A nanobody against a MoaF-like protein, one mutation at a time

The starting design is a 124-residue nanobody set against a MoaF-like domain-containing protein from Pseudomonadota. All structures here are computer predictions, and every effect on binding is calculated from the modelled interface rather than measured.

Target: MTDTAFPATGHVFKADYGDPVFRVAFDADGKTLRWAPFAAEDFEAAATTETYKATYIRPGVFMVTWQEADGVTVAHVEDFENDTVHAAITLPDHKFLTLTGSWTRLD

Starting nanobody: QVQLVESGGGLVQAGGSLTLSCVASGRLGGIRTMGWFRQAPGKEREFVAAINLFLGETNYADSVKGRFTISRDDAKNTVYLQMNSLKPEETAVYYCAAGTNSDLSPDPEEYNYWGQGTQVTVSS

Predicted complex (target, then binder):
């Protein structure tokens, strides 16, 4: 039996790349997430909202993508089985970053 | 919506150091860059430094590279400008600015929010 539902919907995750470290809250609507630096003392004041798409890859592994208001593009591979995240990020000036970190549920 | 408050300005002798602080408050979502500009009397506002709030990348005006350092404290929503080896020509009002782009632009028109400024006076 394969569970294809996105496991993060309605939950809060820590994306820990060492530096940076983010808090990522997936809204219950399955359409938006909010994110901020993990150290932010007031998450709601610091958070930015994004509209994302989650694509099932295999059990426990999803590709999660969004584009931010200033043109930053983000592709995540979120591995809920092994608690890892891989991010490919293209900035508006075409600088390209790849990050690998831990991906853990906080609630 | 976003308020920026600078502090740390004052009088310092040439060759001395100062640290400026800028505290951001309000609805900060969407702010990607914070930076410093300065304006001497009769001159246009000049870029000093900027930092990406999430990725930590920095950009500096050539005239300050190696002497000034911009940094951030995410817990306090604060950006700092450490100014070392100050020169009399760096006397100006220093303004904190915040923008919604990640590109660390030296163009003041790319910044959406501005502080009131803090005076830095460097005596010879």
């Amino acid at each position: 039996m394969t569970d294809t539902a996105f496991p993060a919907t309605g939950h809060v995750f820590k994306a820990d790349y060492g530096d940076p470290v983010f808090r990522v809250a997936f809204d219950a609507d399955g359409k938006t997430l909010r994110w901020a630096p993990f150290a932010a003392e007031d998450f709601e004041a610091a958070a930015t909202t994004e509209t994302y798409k989650a694509t099932y890859i295999r059990p426990g592994v999803f590709m999660v993508t969004w584009q931010e208001a200033d043109g930053v593009t983000v592709a995540h591979v979120e591995d809920f089985e092994n608690d890892t995240v891989h991010a490919a990020i293209t900035l508006p000036d075409h600088k390209f970053l790849t990050l690998t970190g831990s991906w853990t549920r906080l609630d | 919506q976003v308020q920026l408050v600078e502090s740390g300005g004052g009088l310092v002798q040439a060759g001395g150091s100062l640290t400026l602080s800028c505290v951001a408050s309000g609805r900060l979502g969407g702010i990607r860059t914070m930076g410093w500009f300065r304006q001497a009397p009769g001159k246009e506002r000049e870029f000093v430094a900027a930092i990406n709030l999430f990725l930590g990348e920095t950009n500096y005006a050539d005239s300050v590279k190696g002497r000034f350092t911009i940094s951030r404290d995410d817990a306090k929503n604060t950006v700092y400008l450490q100014m070392n080896s100050l020169k009399p020509e760096e006397t100006a009002v220093y303004y904190c600015a915040a923008g919604t782009n990640s590109d660390l632009s030296p163009d003041p028109e790319e910044y959406n929010y501005w502080g009131q400024g803090t005076q830095v006076t460097v005596s010879s």

Numbering runs sequentially along each chain, not by an antibody scheme. In the binder's CDR1, Leu28 and Gly29 form backbone hydrogen bonds with the backbone of target Ala45, the Gly30 backbone bonds to Thr48, and Arg32 makes salt bridges with Glu50 and Glu68. In CDR2, Phe54 rests on target Phe22, Trp35 and Pro37, Leu55 lies against Leu91 and Leu97, and Glu57 pairs with Lys95. In CDR3, Ser102 hydrogen-bonds to target Asp70 and touches Pro92. Framework Asp74 also leans on target Pro37.

1. Problem: What does G29F, in CDR1, do to the starting design? Solution: Predicted binding is far weaker. Gly29 pairs its backbone with that of target Ala45, whereas the Phe29 variant cannot be placed on the target with confidence. Glycine allows close approaches and backbone angles that other residues resist, and the pairing may depend on this. The starting design remains the best so far.

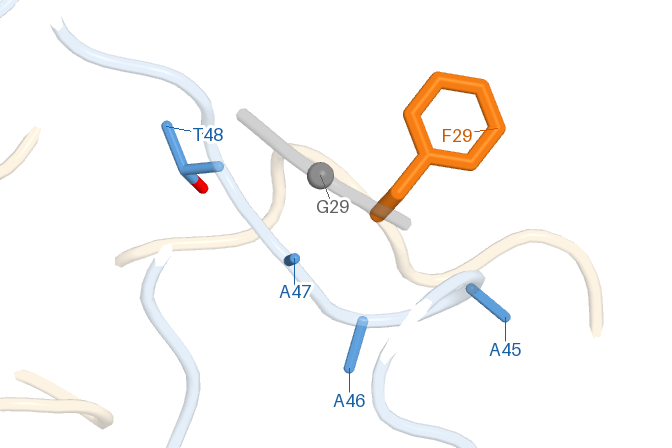
G29F near target Ala45, Ala46, Ala47 and Thr48, with the old side chain in gray, the new one in orange and target residues in blue. These views use one predicted model apiece and draw its polar contacts as dashes; the discussion ignores those that don't recur across predictions.

2. Problem: How does the design respond to N101Y in CDR3? Solution: Computed binding stays about level. Asn101 only grazes target Asp70, while Tyr101 lies against it. An aromatic ring beside a charged loop residue apparently adds little, even though it makes fuller contact. The mutation is not kept.

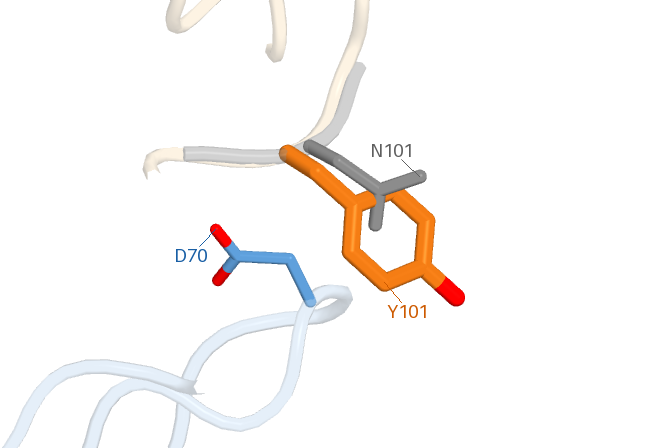
N101Y beside target Asp70.

3. Problem: What follows from G99R, at the start of CDR3? Solution: Computed binding goes up. Neither Gly99 nor Arg99 holds a steady contact with the target, so the effect seems indirect. Binder Arg32 gains a salt bridge with target Asp70 and Leu55 reaches Ile89, although binder Asp103 also comes close to the like-charged target Asp93. Arginine may reshape the loop, or its positive charge may suit this acidic surface from a distance. G99R is carried forward.

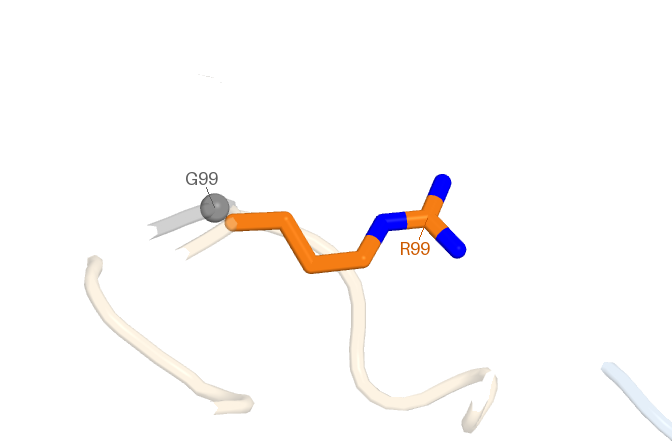
G99R, with no target residue near enough to be drawn.

4. Problem: What happens when the best design so far takes G29L in CDR1? Solution: Computed binding drops sharply. The backbone pairing of Gly29 with target Ala45 gives way to a model with no reliable placement. Leucine and phenylalanine have the same effect, which suggests that this stretch has little tolerance for bulk or needs glycine's flexibility. Gly29 stays.

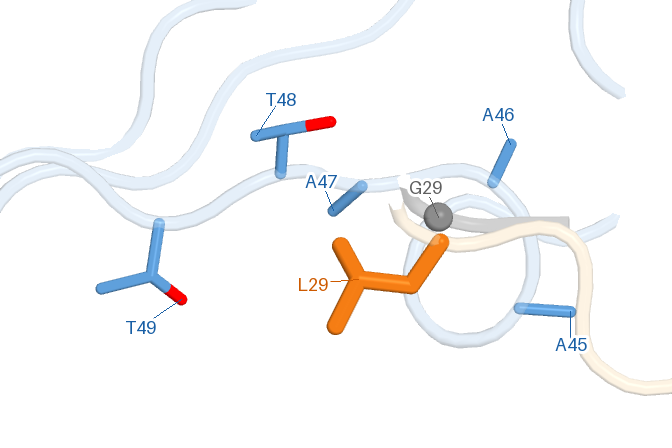
G29L laid onto the earlier design's pose, near target residues Ala45 through Thr49.

5. Problem: Does D103H, in CDR3, change the prediction? Solution: Predicted binding is essentially unchanged. Asp103 sits near target Asp93, negative beside negative, and His103 replaces that encounter with a packing contact. Removing a repulsion sounds useful, but this one may cost little, perhaps because water screens it. Asp103 is retained.

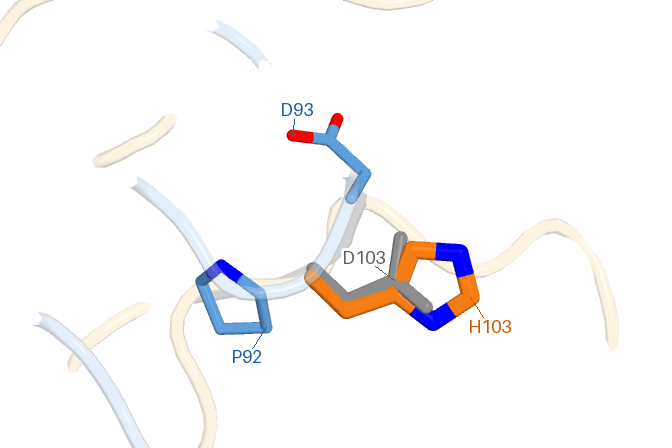
D103H beside target Pro92 and Asp93.

6. Problem: What is the effect of L55G in CDR2? Solution: The variant is predicted to bind far more weakly. Leu55 nestles against target Ile89, Leu91 and Leu97, a hydrophobic patch on the strands, and with Gly55 no dependable binding position emerges. Covering that patch is probably a major source of attraction, and glycine has no side chain with which to do it. The mutation is dropped.

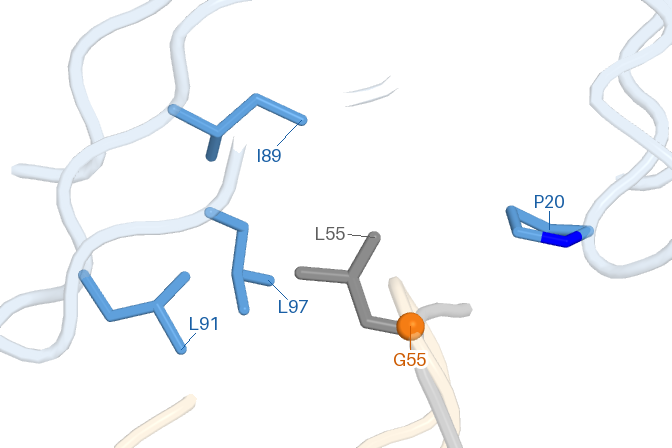
L55G laid onto the earlier design's pose, with target Pro20, Ile89, Leu91 and Leu97.

7. Problem: How does the variant with S102G in CDR3 fare? Solution: Computed binding falls a long way. Ser102 hydrogen-bonds to target Asp70 through both backbone and side chain and touches Pro92. With Gly102, the placement of the nanobody becomes uncertain. Losing the hydroxyl, a good partner for a carboxylate, is a likely cause, and a looser loop may contribute. Ser102 stays.

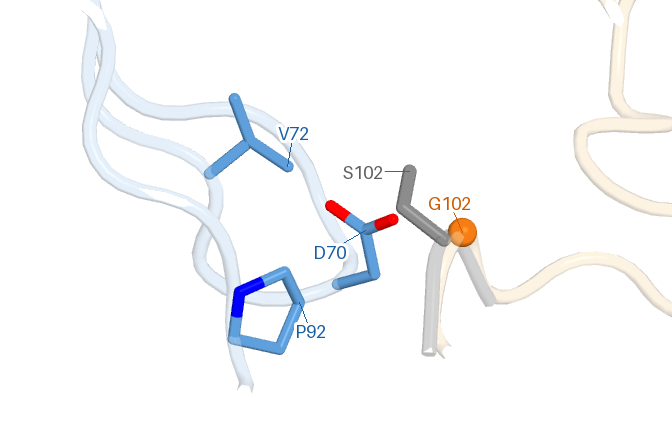
S102G with target Asp70, Val72 and Pro92.

8. Problem: What about S102R at the same CDR3 position? Solution: Predicted binding is weaker. Arg102 forms salt bridges with target Glu68 and Asp70 and lies against Val72, but the serine's hydrogen bonds are gone. Binder Leu55 leaves target Ile89 and Leu91 for Pro20, framework Arg72 loses a salt bridge with target Asp19, and framework Ala75 meets Glu41. The long side chain seems to shift the whole nanobody, at a cost its matching charge does not repay. The variant is set aside.

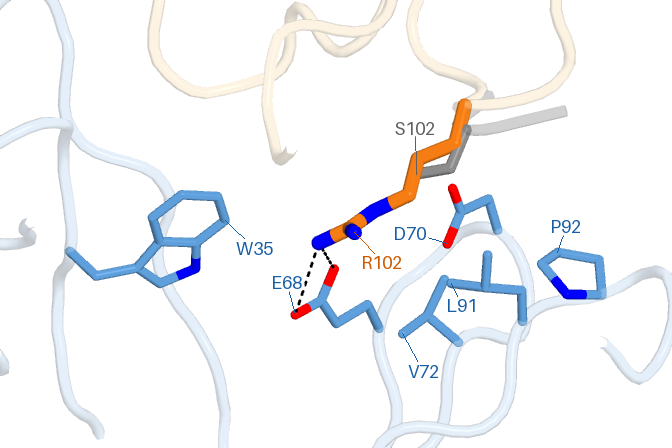
S102R among target Trp35, Glu68, Asp70, Val72, Leu91 and Pro92.

9. Problem: Which way does E57L, in CDR2, move computed binding? Solution: It goes up. Glu57 makes a salt bridge with target Lys95, whereas Leu57 settles against Leu97 at the edge of the hydrophobic patch. Meanwhile, binder Asp103 comes to rest on target Asp93, and Ser102 slips off Pro92. A surface salt bridge competes with water, so covering nonpolar surface may be worth more here. E57L joins G99R in the best design so far.

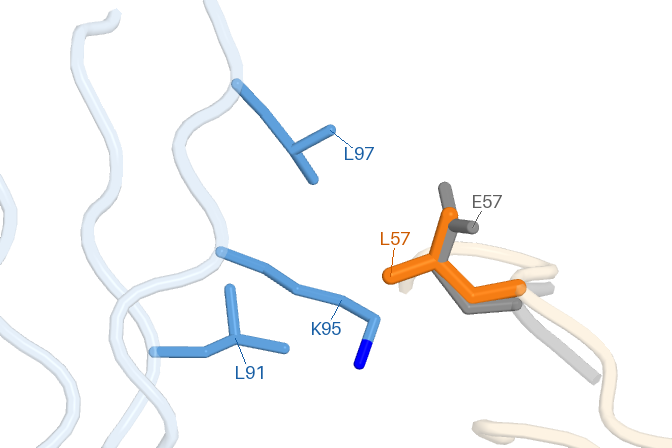
E57L with target Leu91, Lys95 and Leu97.

10. Problem: What comes of F54L in CDR2? Solution: Computed binding goes down. Phe54 spans target Phe22, Trp35 and Pro37, while Leu54 keeps Phe22 and Trp35 but misses Pro37. In CDR3, Ser102 regains target Pro92 and Asp103 no longer rests on Asp93. With Leu55 next door, a branched leucine may fit this aromatic surface less well than a flat ring does. The mutation is not adopted.

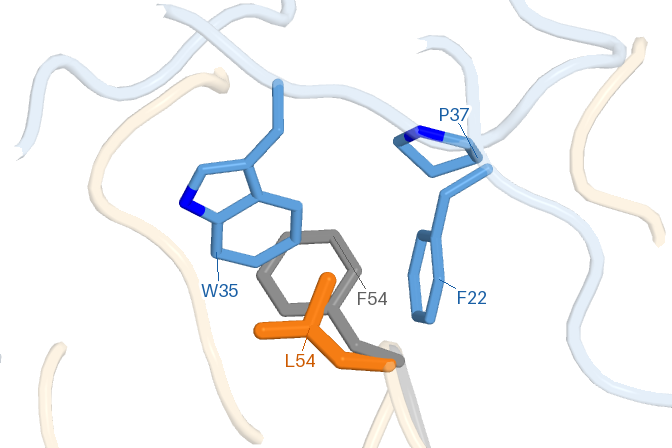
F54L against target Phe22, Trp35 and Pro37.

11. Problem: How does S102D, in CDR3, compare with the best design so far? Solution: Its predicted binding is weaker. Asp102 keeps the backbone hydrogen bond to target Asp70 and touches Val72 and Pro92, but it loses the side-chain bond and puts a negative charge beside Glu68 and Asp70. Binder Arg32 also loses its bridge to Asp70, and Leu28 its backbone bond with Ala45. Repulsion is a plausible cause. Taken with glycine and arginine, this suggests the position suits a small, neutral hydrogen-bond donor, and serine remains.

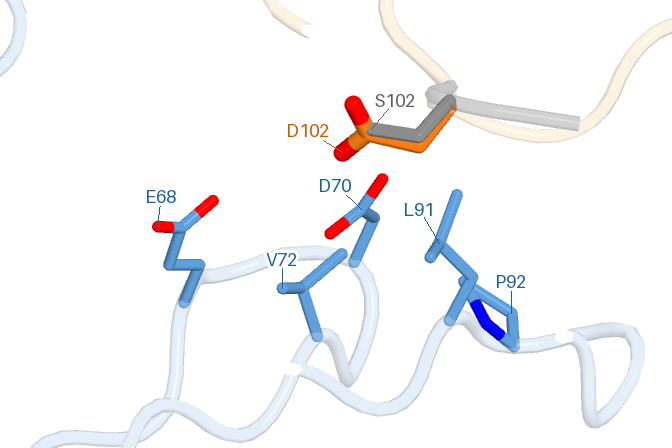
S102D among target Glu68, Asp70, Val72, Leu91 and Pro92.

12. Problem: What does N101S do in CDR3? Solution: Computed binding hardly moves. Asn101, which by now rests against target Asp70, becomes a serine that only brushes Asp70 and Pro92. Since neither a larger nor a smaller residue makes much difference, this side chain appears to contribute little. Asn101 is left in place.

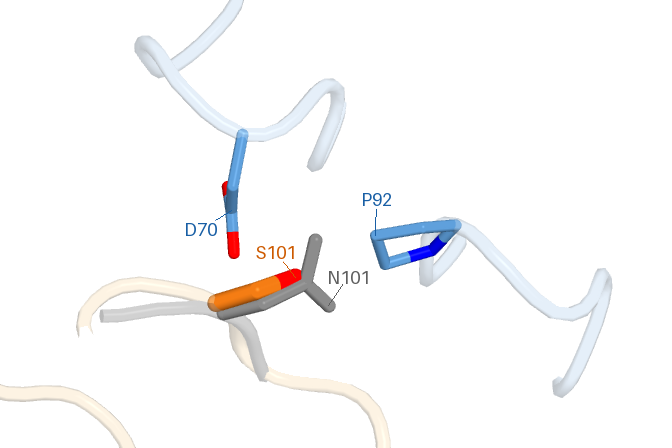
N101S near target Asp70 and Pro92.

13. Problem: What is the result of T100F, also in CDR3? Solution: Predicted binding weakens. Thr100 and Phe100 both make only glancing contact with target Asp70, so the contacts do not explain the loss. The ring might disturb the loop that presents Ser102, but that is conjecture. Thr100 stays.

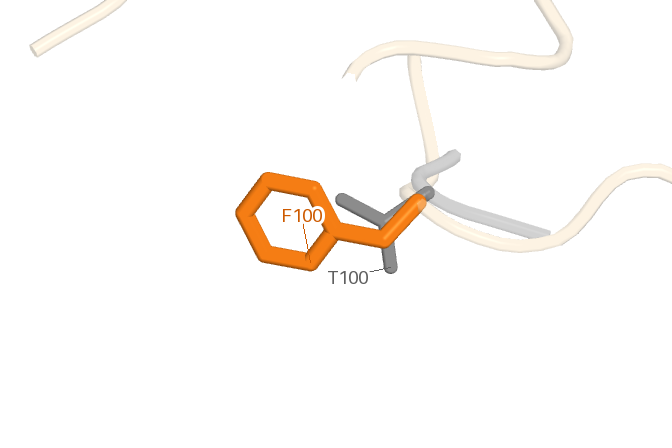
T100F, with no target residue within drawing range.

14. Problem: How does the design take L57D in CDR2? Solution: Computed binding declines. Asp57 restores a salt bridge with target Lys95 but gives up the contact that Leu57 makes with Leu97. Binder Arg32 loses its bridge to target Asp70, Asp103 no longer rests on Asp93, and Ser102 returns to Pro92. Both acidic residues trail leucine, which supports the inference that nonpolar contact suits this spot better than pairing with the lysine. Leu57 is kept.

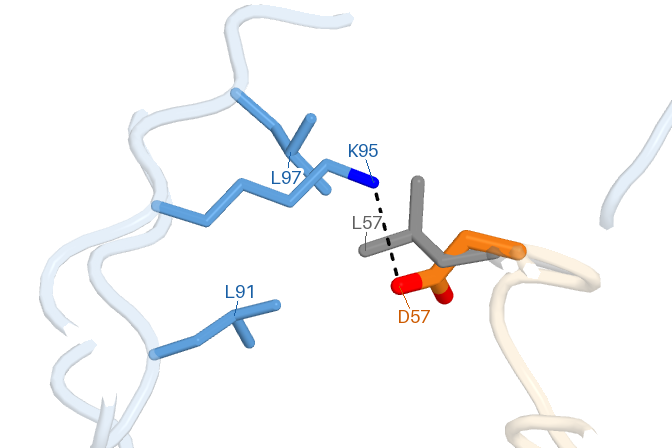
L57D with target Leu91, Lys95 and Leu97.

15. Problem: What happens with L55F in CDR2? Solution: Predicted binding is stronger. Phe55 keeps the leucine's contacts with target Ile89, Leu91 and Leu97 and extends to Pro20, Phe22 and Leu99. The backbone hydrogen bond to target Thr48, lately made by binder Gly29, passes to Gly30, while Ser102 regains Pro92 and Asp103 eases off Asp93. The progression from glycine through leucine to phenylalanine suggests that filling this hydrophobic patch more fully pays off. L55F is carried forward.

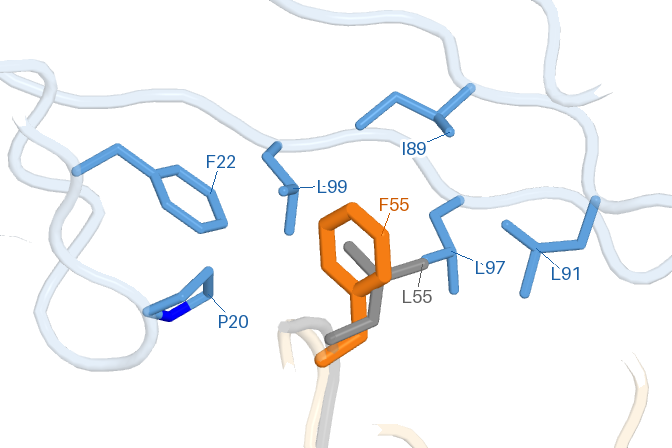
L55F among target Pro20, Phe22, Ile89, Leu91, Leu97 and Leu99.

16. Problem: What does F54A, in CDR2, do to the best design so far? Solution: Computed binding rises. Ala54 still touches target Phe22 and Trp35 but gives up the ring's contact with Pro37. Leu54 loses that same contact and scores the opposite result, so the contacts alone cannot explain the difference. The neighbor differs, however: Phe55 now reaches target Phe22 too, and a small residue at 54 may give it room to settle. Alanine is not tested beside Leu55, so this remains an inference. F54A is kept.

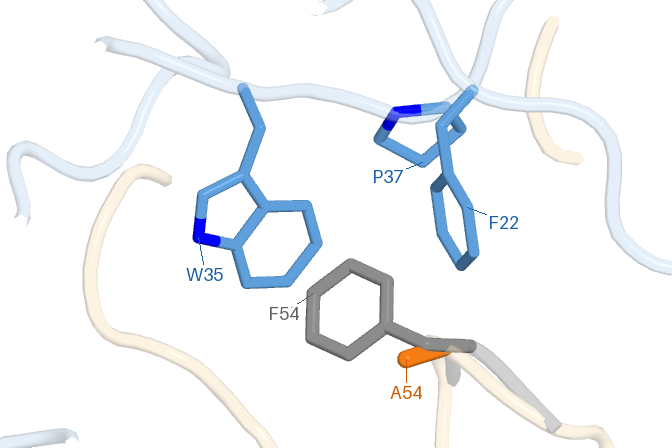
F54A against target Phe22, Trp35 and Pro37.

The best design overall carries F54A, L55F, E57L and G99R. Its modelled interface is confident, and its predicted binding is far stronger than that of the starting design.

Final nanobody: QVQLVESGGGLVQAGGSLTLSCVASGRLGGIRTMGWFRQAPGKEREFVAAINLAFGLTNYADSVKGRFTISRDDAKNTVYLQMNSLKPEETAVYYCAARTNSDLSPDPEEYNYWGQGTQVTVSS

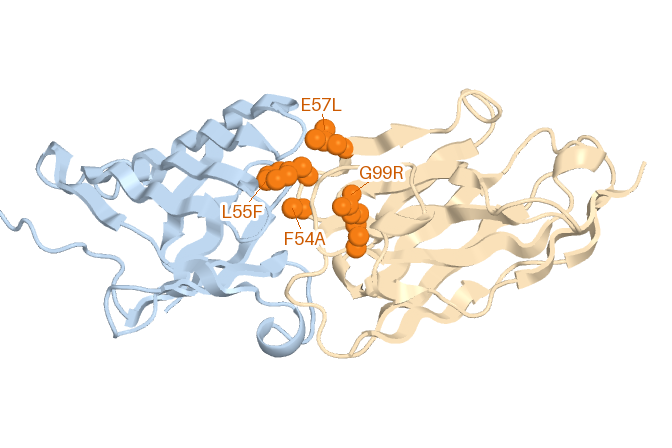
The whole final complex, with the target in pale blue, the binder in pale orange and the side chains that differ from the start as orange spheres.

What does this target want from a binder? The predictions favor a large hydrophobic side chain at binder position 55, where phenylalanine finally covers target Pro20, Phe22, Ile89, Leu97 and Leu99. Beside that ring they favor a small alanine at 54, touching target Phe22 and Trp35. At 57 they prefer leucine to an acidic residue, although Leu57 shows no steady contact in the final model.

Around this hydrophobic center, they favor glycine at 29, whose backbone joins that of Leu28 in pairing with target Ala45, and serine at 102, hydrogen-bonded to target Asp70. Binder Arg32 bridges target Glu50, Glu68 and Asp70, and framework Arg72 bridges Asp19, though neither arginine is tested by mutation. Arginine at 99 helps computed binding without steady contact, while the substitutions tried at 101 and 103 matter little. The predictions argue against bulk at 29, glycine at 55, leucine at 54 beside Leu55, phenylalanine at 100, and glycine or a charged side chain at 102, even one that forms new salt bridges.